# An antibody Fv against a Nocardiopsis response regulator

The target was a response regulator transcription factor from Nocardiopsis, possibly a single domain of it: MQTHPWSPYAGPPLCPEAVEDLTERELQVLLLVASGYSNREISRRMTVTERTVKAHITRIFEKLGVESRVQAALTFVVSRCPACSALVAHDRAAADTAREA

The starting Fv, with its heavy (H:) and light (L:) chains each numbered sequentially, was: VH: QVQLVQSGGEVKKPGASVKVSCKASGYTSTSLYISWVRQAPGQGLEWMGWIYSVDNSTKYAQKVQGRVSMTIDTHTSTANMELRSLRSDDTAVYYCAKLHVDPQPNGFLVVIHVWGQGTTVTVSS VL: DVVMTQSPLSLPVTLGQPASISCRSSQSLVLSSGQIGLSWFQQRPGQSPRRLIYKASLQSSGVPDRFSGSGSGTDFTLKISRVEAEDVGVYYCMQGVQLPLTFGGGTKVEIK

Predicted complex (target, then binder):
């Protein structure tokens, strides 16, 4: 990964294409998460319980391979921004070497 | 919906070549990993290789190394697999598959997302 | 290469009853992240494979809830809680942690 000293992302690698595995319901939830809404606000907007929202978020985290709302939101934003993938991508040469080990 | 549509079936003689195409649509990612997997009659699934659209890098399974070429045209979102010097044991259904490759600290995790409908290639004298 | 071994090779089942398919890998499929590179596919007669489960236990969109995956390390299971007529076909596991990608030999599910 080529990074500037002020790179906006230094966390674990993200997989933006994994957004394609989300259901429509999960994508709606992820959009609201990325928009900064709390679980309570999401539950009101979608007319579902907070428990249902939490279940969707757990599933989203598993599908995206992320551990936090910030990572989930970044994964979503990068998936919708073709120019952004270099900011969060791993070096492909390094990934290929590890794969062969 | 992500969809892979493959070219029609072919009958070939030993020694000939075959080219199978695979058109991808409905995906949102800016990059495309396409893998090819074949299935001989009554047999299981065999990975042949993959191509990555960003740098056109390829990896081929050892059994077909030297006889296979994989390309991808990002303008048309169409992948092609060419298998040369065909033998009767190359008779199979050939599938393209779209992959997600999830980077990992010490490697990667590959998940197949969607399969094409398959292309039957028959090699007979 | 990672060897994937499925059992049983043939699984006759009674409609409405549960079914269980086993897959064993020659190496651990658990990555340092904790994610698991094991997928399950269904191939109905005359059709292309369809993904049922990925990352050992995540259901694909549109897959009925009666399909579930479990396991870690080298031992994995696909379960069908109540077999339906449309579940006839061959089921394959696949590892996605190392090239070449490798598949199990398949389990043929048939209605008795």
């Amino acid at each position: 990964m080529q990074t500037h000293p002020w790179s906006p992302y230094a966390g674990p690698p993200l997989c933006p294409e994994a957004v394609e595995d989300l259901t429509e319901r999960e994508l709606q939830v992820l959009l609201l998460v990325a928009s900064g809404y709390s679980n309570r606000e999401i539950s009101r907007r979608m007319t579902v319980t907070e428990r249902t929202v939490k279940a969707h978020i757990t599933r989203i985290f598993e599908k995206l391979g992320v551990e936090s709302r910030v990572q989930a939101a970044l994964t979503f934003v990068v998936s919708r921004c073709p120019a952004c993938s270099a900011l969060v991508a791993h070096d492909r040469a390094a990934a290929d070497t590890a794969r062969e080990a | 919906q992500v969809q892979l549509v493959q070219s029609g079936g072919e009958v070939k003689k030993p020694g000939a070549s075959v080219k199978v195409s695979c058109k991808a649509s409905g995906y949102t990612s800016t990059s495309l990993y396409i893998s090819w997997v074949r299935q001989a009659p009554g047999q299981g699934l065999e990975w042949m290789g993959w191509i990555y659209s960003v740098d056109n890098s390829t990896k081929y399974a050892q059994k077909v190394q030297g006889r296979v070429s994989m390309t991808i045209d990002t303008h048309t979102s169409t992948a092609n697999m060419e298998l040369r010097s065909l033998r009767s044991d190359d008779t199979a259904v050939y599938y393209c598959a779209k992959l997600h490759v999830d980077p990992q600290p010490n490697g990667f995790l590959v998940v197949i997302h969607v399969w094409g409908q398959g292309t039957t290639v028959t090699v007979s004298s | 290469d990672v060897v994937m071994t499925q059992s049983p090779l043939s699984l006759p089942v009674t409609l409405g009853q549960p079914a269980s398919i086993s897959c064993r890998s020659s190496q651990s499929l658990v990555l340092s992240s904790g994610q698991i590179g094991l997928s399950w596919f269904q191939q109905r007669p005359g059709q292309s494979p369809r993904r049922l489960i990925y990352k050992a236990s995540l259901q694909s969109s549109g897959v009925p809830d009666r399909f579930s995956g479990s396991g870690s390390g080298t031992d994995f299971t696909l379960k069908i809680s109540r077999v339906e007529a449309e579940d006839v076909g061959v089921y394959y596991c696949m590892q996605g942690v190392q090239l070449p990608l490798t598949f199990g030999g398949g389990t043929k599910v048939e209605i008795k």

All structures and outcomes here are computed predictions, and none has been tested by experiment.

## 1. H:W50→D

The model estimated that H:W50→D, in CDR-H2, diminished binding. The substitution exchanged a large aromatic ring for a small acid, but neither the starting design nor the mutant could be placed reliably on the target, so no contact explained the loss. The starting design remained the incumbent.

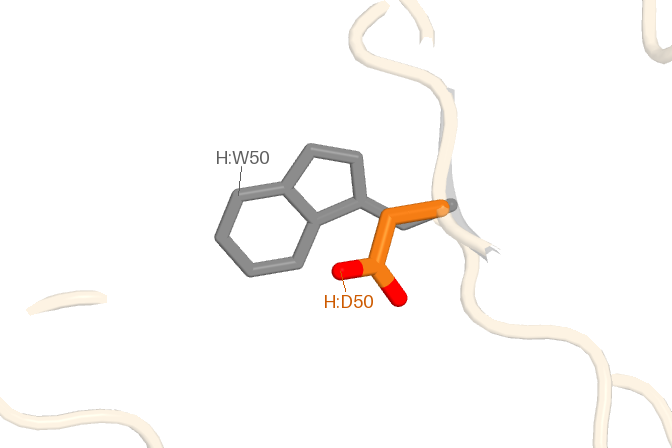
H:W50→D, with the old binder laid onto the new pose, the old side chain gray and the new one orange; target residues, blue in other close-ups, were too distant to draw. These views use one predicted model apiece and draw its polar contacts as dashes; a bond that most other predictions lack is treated as absent in the text.

## 2. L:Y54→T

When L:Y54→T was made in the framework bordering CDR-L2, predicted binding went down. Threonine kept a hydroxyl but gave up the ring and reach of tyrosine. With the binding geometry still uncertain, the loss could not be traced to a target residue, and the mutant was dropped.

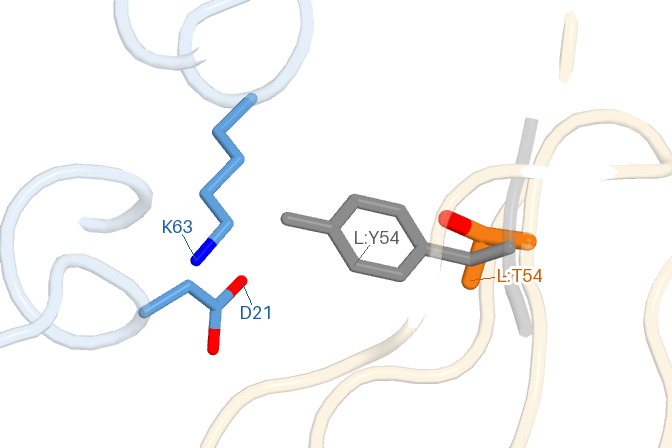
L:Y54→T, shown with target D21 and K63.

## 3. L:Y54→R

Once L:Y54→R was introduced, the Fv was predicted to hold the target more loosely. Arginine offered length and a positive charge, yet no dependable arrangement of the complex emerged to show what either did. The incumbent kept its tyrosine.

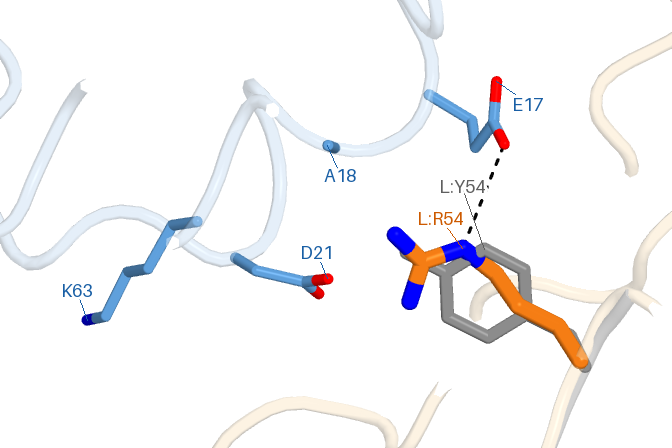
L:Y54→R, with the old binder laid onto the new pose beside target E17, A18, D21 and K63.

## 4. L:L58→P

The computed verdict on L:L58→P was a probable loss in affinity. Proline restricts the backbone and removes an amide hydrogen, which may have disturbed CDR-L2, although there were no trustworthy contacts to support that inference. Leucine was retained.

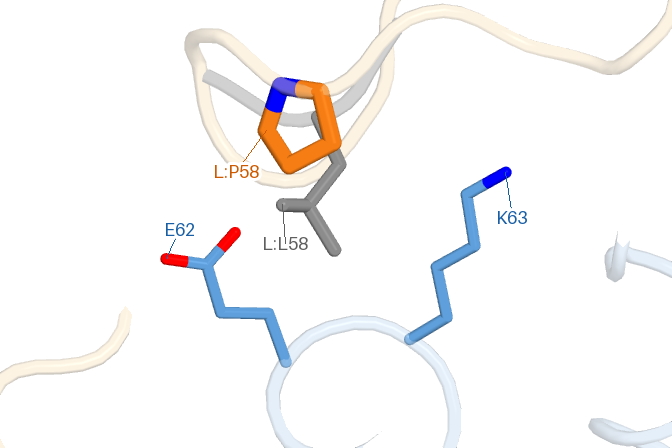
L:L58→P, shown with target E62 and K63.

## 5. H:P103→L

With H:P103→L in CDR-H3, recognition of the target was expected to deteriorate. Leucine lifted the backbone restraint of proline and added aliphatic bulk, but the placement of the Fv stayed unresolved, as did the cause of the decline. The starting design was still the incumbent.

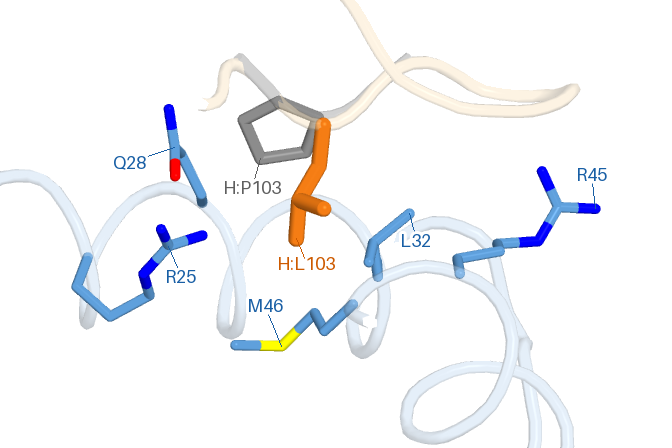
H:P103→L, with the old binder laid onto the new pose beside target R25, Q28, L32, R45 and M46.

## 6. L:Y54→N

By the model's estimate, L:Y54→N weakened binding, and it was set aside. Again the complex was too uncertain to interpret. Threonine, arginine and asparagine differed in size and charge but all fell short of tyrosine, which suggested that the aromatic ring was useful at this framework position.

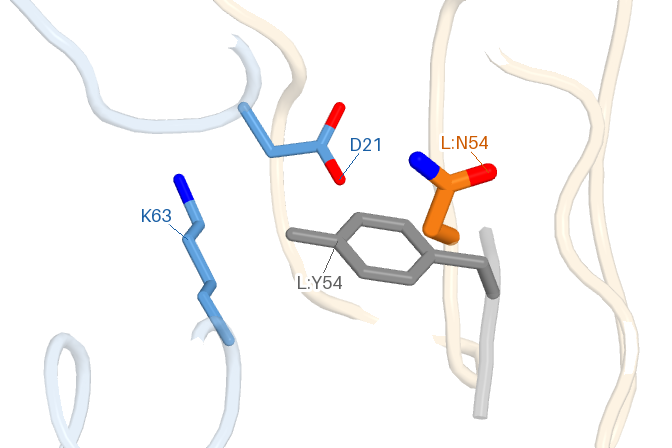
L:Y54→N, shown with target D21 and K63.

## 7. H:S29→Y

When H:S29→Y was made in CDR-H1, predicted binding went up. For the first time the Fv took a well-defined position, with the new tyrosine resting against target P16, E17 and V78, all in helices.

Proline, valine and the methylene groups of glutamate offer nonpolar surface that a broad ring can cover far better than serine. Bridging these separate stretches of the target may have anchored the complex, although what the serine had touched was unknown. The mutant became the incumbent.

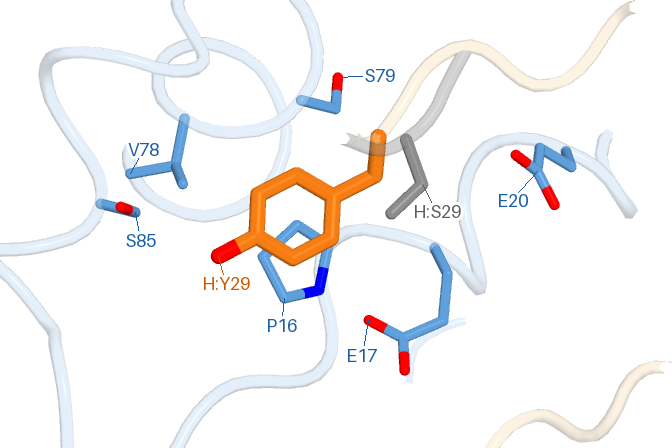
H:S29→Y among target P16, E17, E20, V78, S79 and S85.

## 8. H:P103→Y

Once H:P103→Y was added, the Fv was predicted to bind more tightly. The CDR-H3 proline had lain against target P13 and H90, both in loops. Tyrosine gave up P13, kept H90, and extended to the helical target residues R92 and A95, forming a hydrogen bond with R92.

A flat ring tipped with a hydroxyl suits an arginine, since it can provide both packing and a polar partner. That pairing might explain why tyrosine helped where leucine had not, though leucine had been tried without H:Y29. The new incumbent carried both H:Y29 and H:Y103.

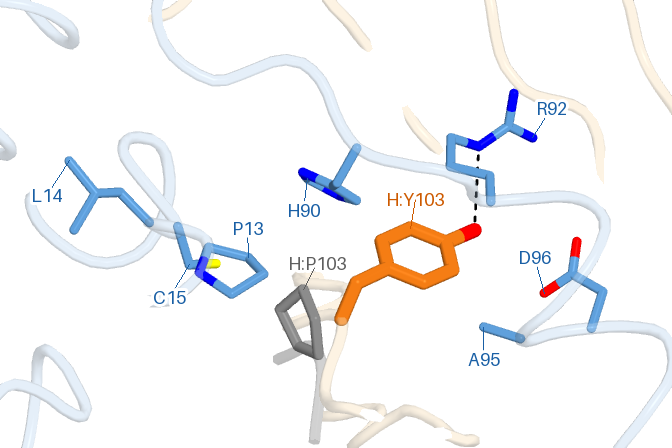
H:P103→Y among target P13, H90, R92, A95 and D96.

## 9. H:Y29→H

The computed reading of H:Y29→H was that it probably made no real difference. In the incumbent, the tyrosine by now covered target P16, E17, V78 and S79, whereas the smaller histidine touched only P16. Elsewhere, H:H113 gained a hydrogen bond to target E20.

The new bond may have offset the lost packing, or a ring against target P16 may have supplied most of what the position needed. The mutant did not separate these explanations, and tyrosine stayed.

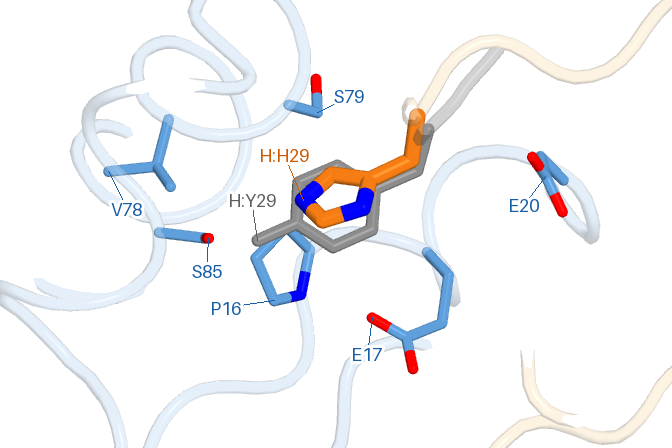
H:Y29→H among target P16, E17, E20, V78, S79 and S85.

## 10. L:K55→F

With L:K55→F in CDR-L2, recognition was expected to deteriorate sharply. The lysine had formed hydrogen bonds to the backbone of target E62 and K63, near the end of a helix, where exposed carbonyls commonly welcome a positively charged donor. Phenylalanine could offer neither charge nor a donor, a plausible reason why the Fv no longer had a settled position. The incumbent stood.

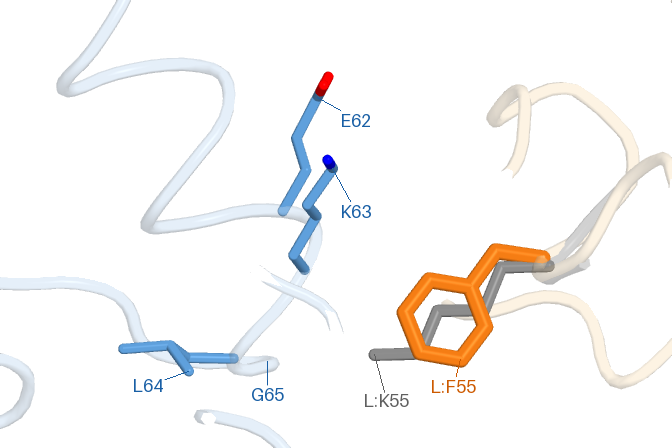
L:K55→F, with the mutant laid onto the incumbent's pose beside target E62, K63, L64 and G65.

## 11. H:Y52→E

The model estimated that H:Y52→E greatly diminished binding. This CDR-H2 tyrosine had packed against target R92, and with glutamate in its place the complex became ill defined.

An acid might seem a natural partner for arginine, but the existing contact probably depended on the broad face of the ring. Opposite charge was apparently no replacement for that surface, and the mutant was discarded.

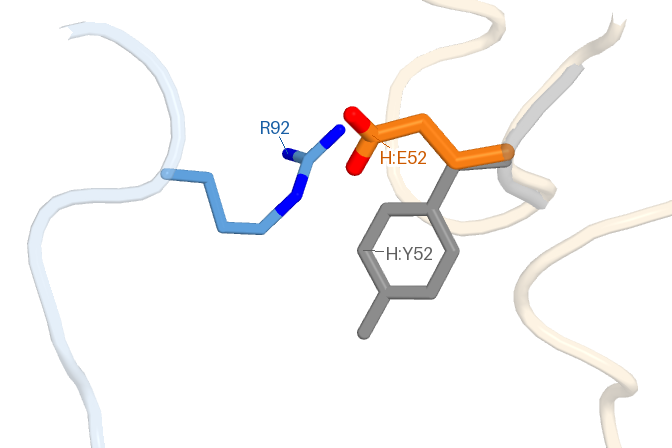
H:Y52→E, with the mutant laid onto the incumbent's pose beside target R92.

## 12. L:K55→I

When L:K55→I was made, predicted binding fell steeply. The isoleucine side chain could not reproduce the lysine's hydrogen bonds to the backbone of target E62 and K63, and no reliable complex was obtained. An aromatic and an aliphatic replacement had now fared alike, which pointed to the missing amino group more than to any particular shape. Lysine was kept.

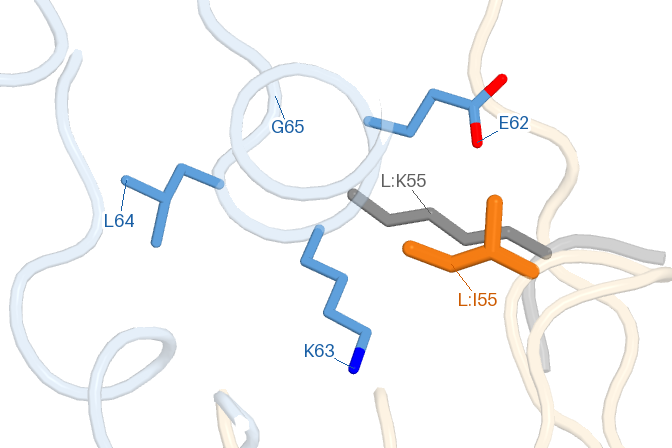
L:K55→I, shown with target E62, K63, L64 and G65.

## 13. H:F108→E

Once H:F108→E was introduced, the Fv was predicted to bind far more loosely. The CDR-H3 phenylalanine had lain across target D96 and R99, about a helical turn apart, whereas the mutant could not be positioned with any certainty.

Glutamate removed the aromatic surface and would have brought a negative charge near target D96. Either effect could have outweighed an attraction to R99. The incumbent was unchanged.

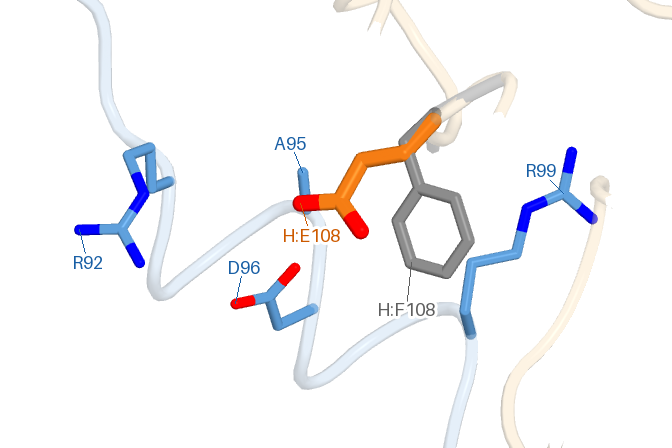
H:F108→E, with the mutant laid onto the incumbent's pose beside target R92, A95, D96 and R99.

## 14. H:D102→Y

The computed verdict on H:D102→Y was a large gain in affinity. The CDR-H3 aspartate had touched only target C15. Tyrosine kept that contact, spread onto target A18, L64 and G65, and formed a hydrogen bond to the backbone of target K63.

Other residues adjusted as well. H:Y103 came into contact with target P13 and H:H113 gained a hydrogen bond to target E20, while L:K55 lost its bond to the K63 backbone. The gain probably arose from replacing a charge beside a largely nonpolar patch with a ring that covered it and could still reach the backbone beyond. This mutant became the incumbent.

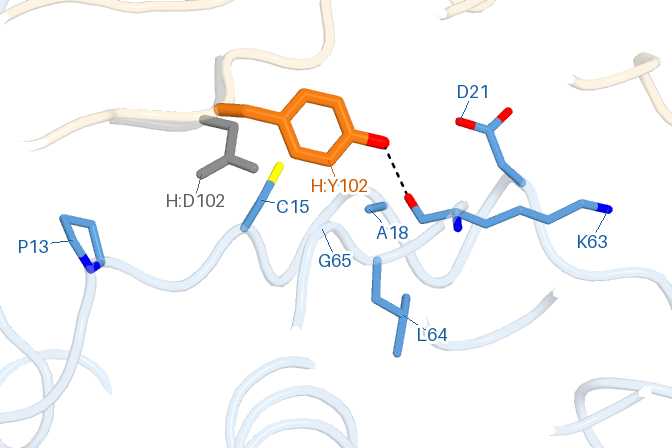
H:D102→Y among target P13, C15, A18, D21, K63, L64 and G65.

## 15. H:Y102→L

With H:Y102→L, recognition was expected to worsen. Leucine touched target P13 and C15 but lost A18, L64 and G65, along with the hydrogen bond to the K63 backbone. The adjacent H:Y103 also lost its contact with target P13.

Hydrophobicity alone therefore seemed insufficient. Aspartate and leucine, despite their opposite polarity, both lacked the length, ring and terminal hydroxyl of tyrosine, which was retained.

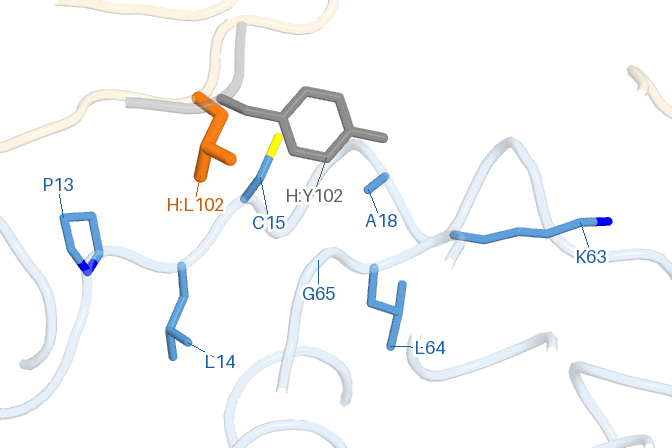
H:Y102→L among target P13, C15, A18, K63, L64 and G65.

## The final design

The best design combined H:S29→Y/H:D102→Y/H:P103→Y and was predicted to bind far better than the starting Fv, through a confidently modelled interface.

Its sequence was: VH: QVQLVQSGGEVKKPGASVKVSCKASGYTYTSLYISWVRQAPGQGLEWMGWIYSVDNSTKYAQKVQGRVSMTIDTHTSTANMELRSLRSDDTAVYYCAKLHVYYQPNGFLVVIHVWGQGTTVTVSS VL: DVVMTQSPLSLPVTLGQPASISCRSSQSLVLSSGQIGLSWFQQRPGQSPRRLIYKASLQSSGVPDRFSGSGSGTDFTLKISRVEAEDVGVYYCMQGVQLPLTFGGGTKVEIK

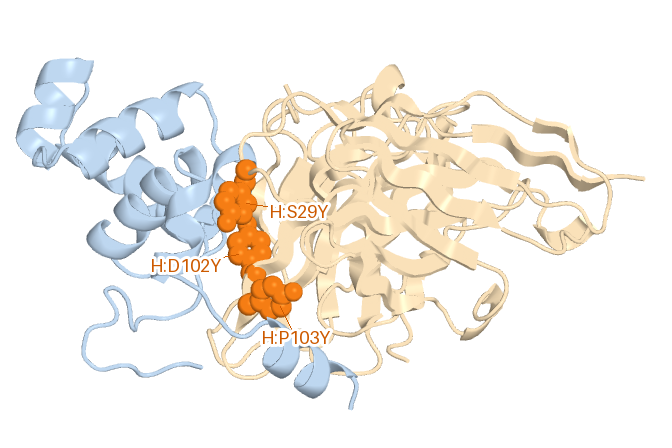
The final complex, with the target pale blue, the Fv pale orange and the side chains that differ from the start shown as orange spheres.

## What the target asked of a binder

The predictions favored aromatic side chains in the heavy-chain loops, especially tyrosine where packing and hydrogen bonding could be combined. The largest gain came from H:Y102, which covered target C15, A18, L64 and G65 and bonded to the K63 backbone. H:Y103 spanned target P13, H90 and A95 and, in the final complex, both packed against and bonded to R92 and D96. At H:29, beside target P16, histidine served about as well as tyrosine. The existing rings of H:Y52, against target R92, and H:F108, against target D96 and R99, were worth keeping.

Around these rings, the modelled interface relied on complementary polar groups. L:K55 donated a hydrogen bond to the backbone of target E62. Salt bridges joined H:K98 to target E20, L:R51 to target D21, H:D55 to target R92 and H:K59 to target E100, although no mutant tested their importance. L:Y54 and L:L58, whose replacements had fared poorly before the complex was defined, finally lay against target D21 and against target R59, E62 and K63, respectively.

The predictions disfavored acids in place of the rings at H:50, H:52 and H:108, nonpolar replacements for L:K55, loss of the ring at L:54, and proline at L:58. At H:102 and H:103, they favored the reach and hydrogen bonding of tyrosine over the purely hydrophobic bulk of leucine.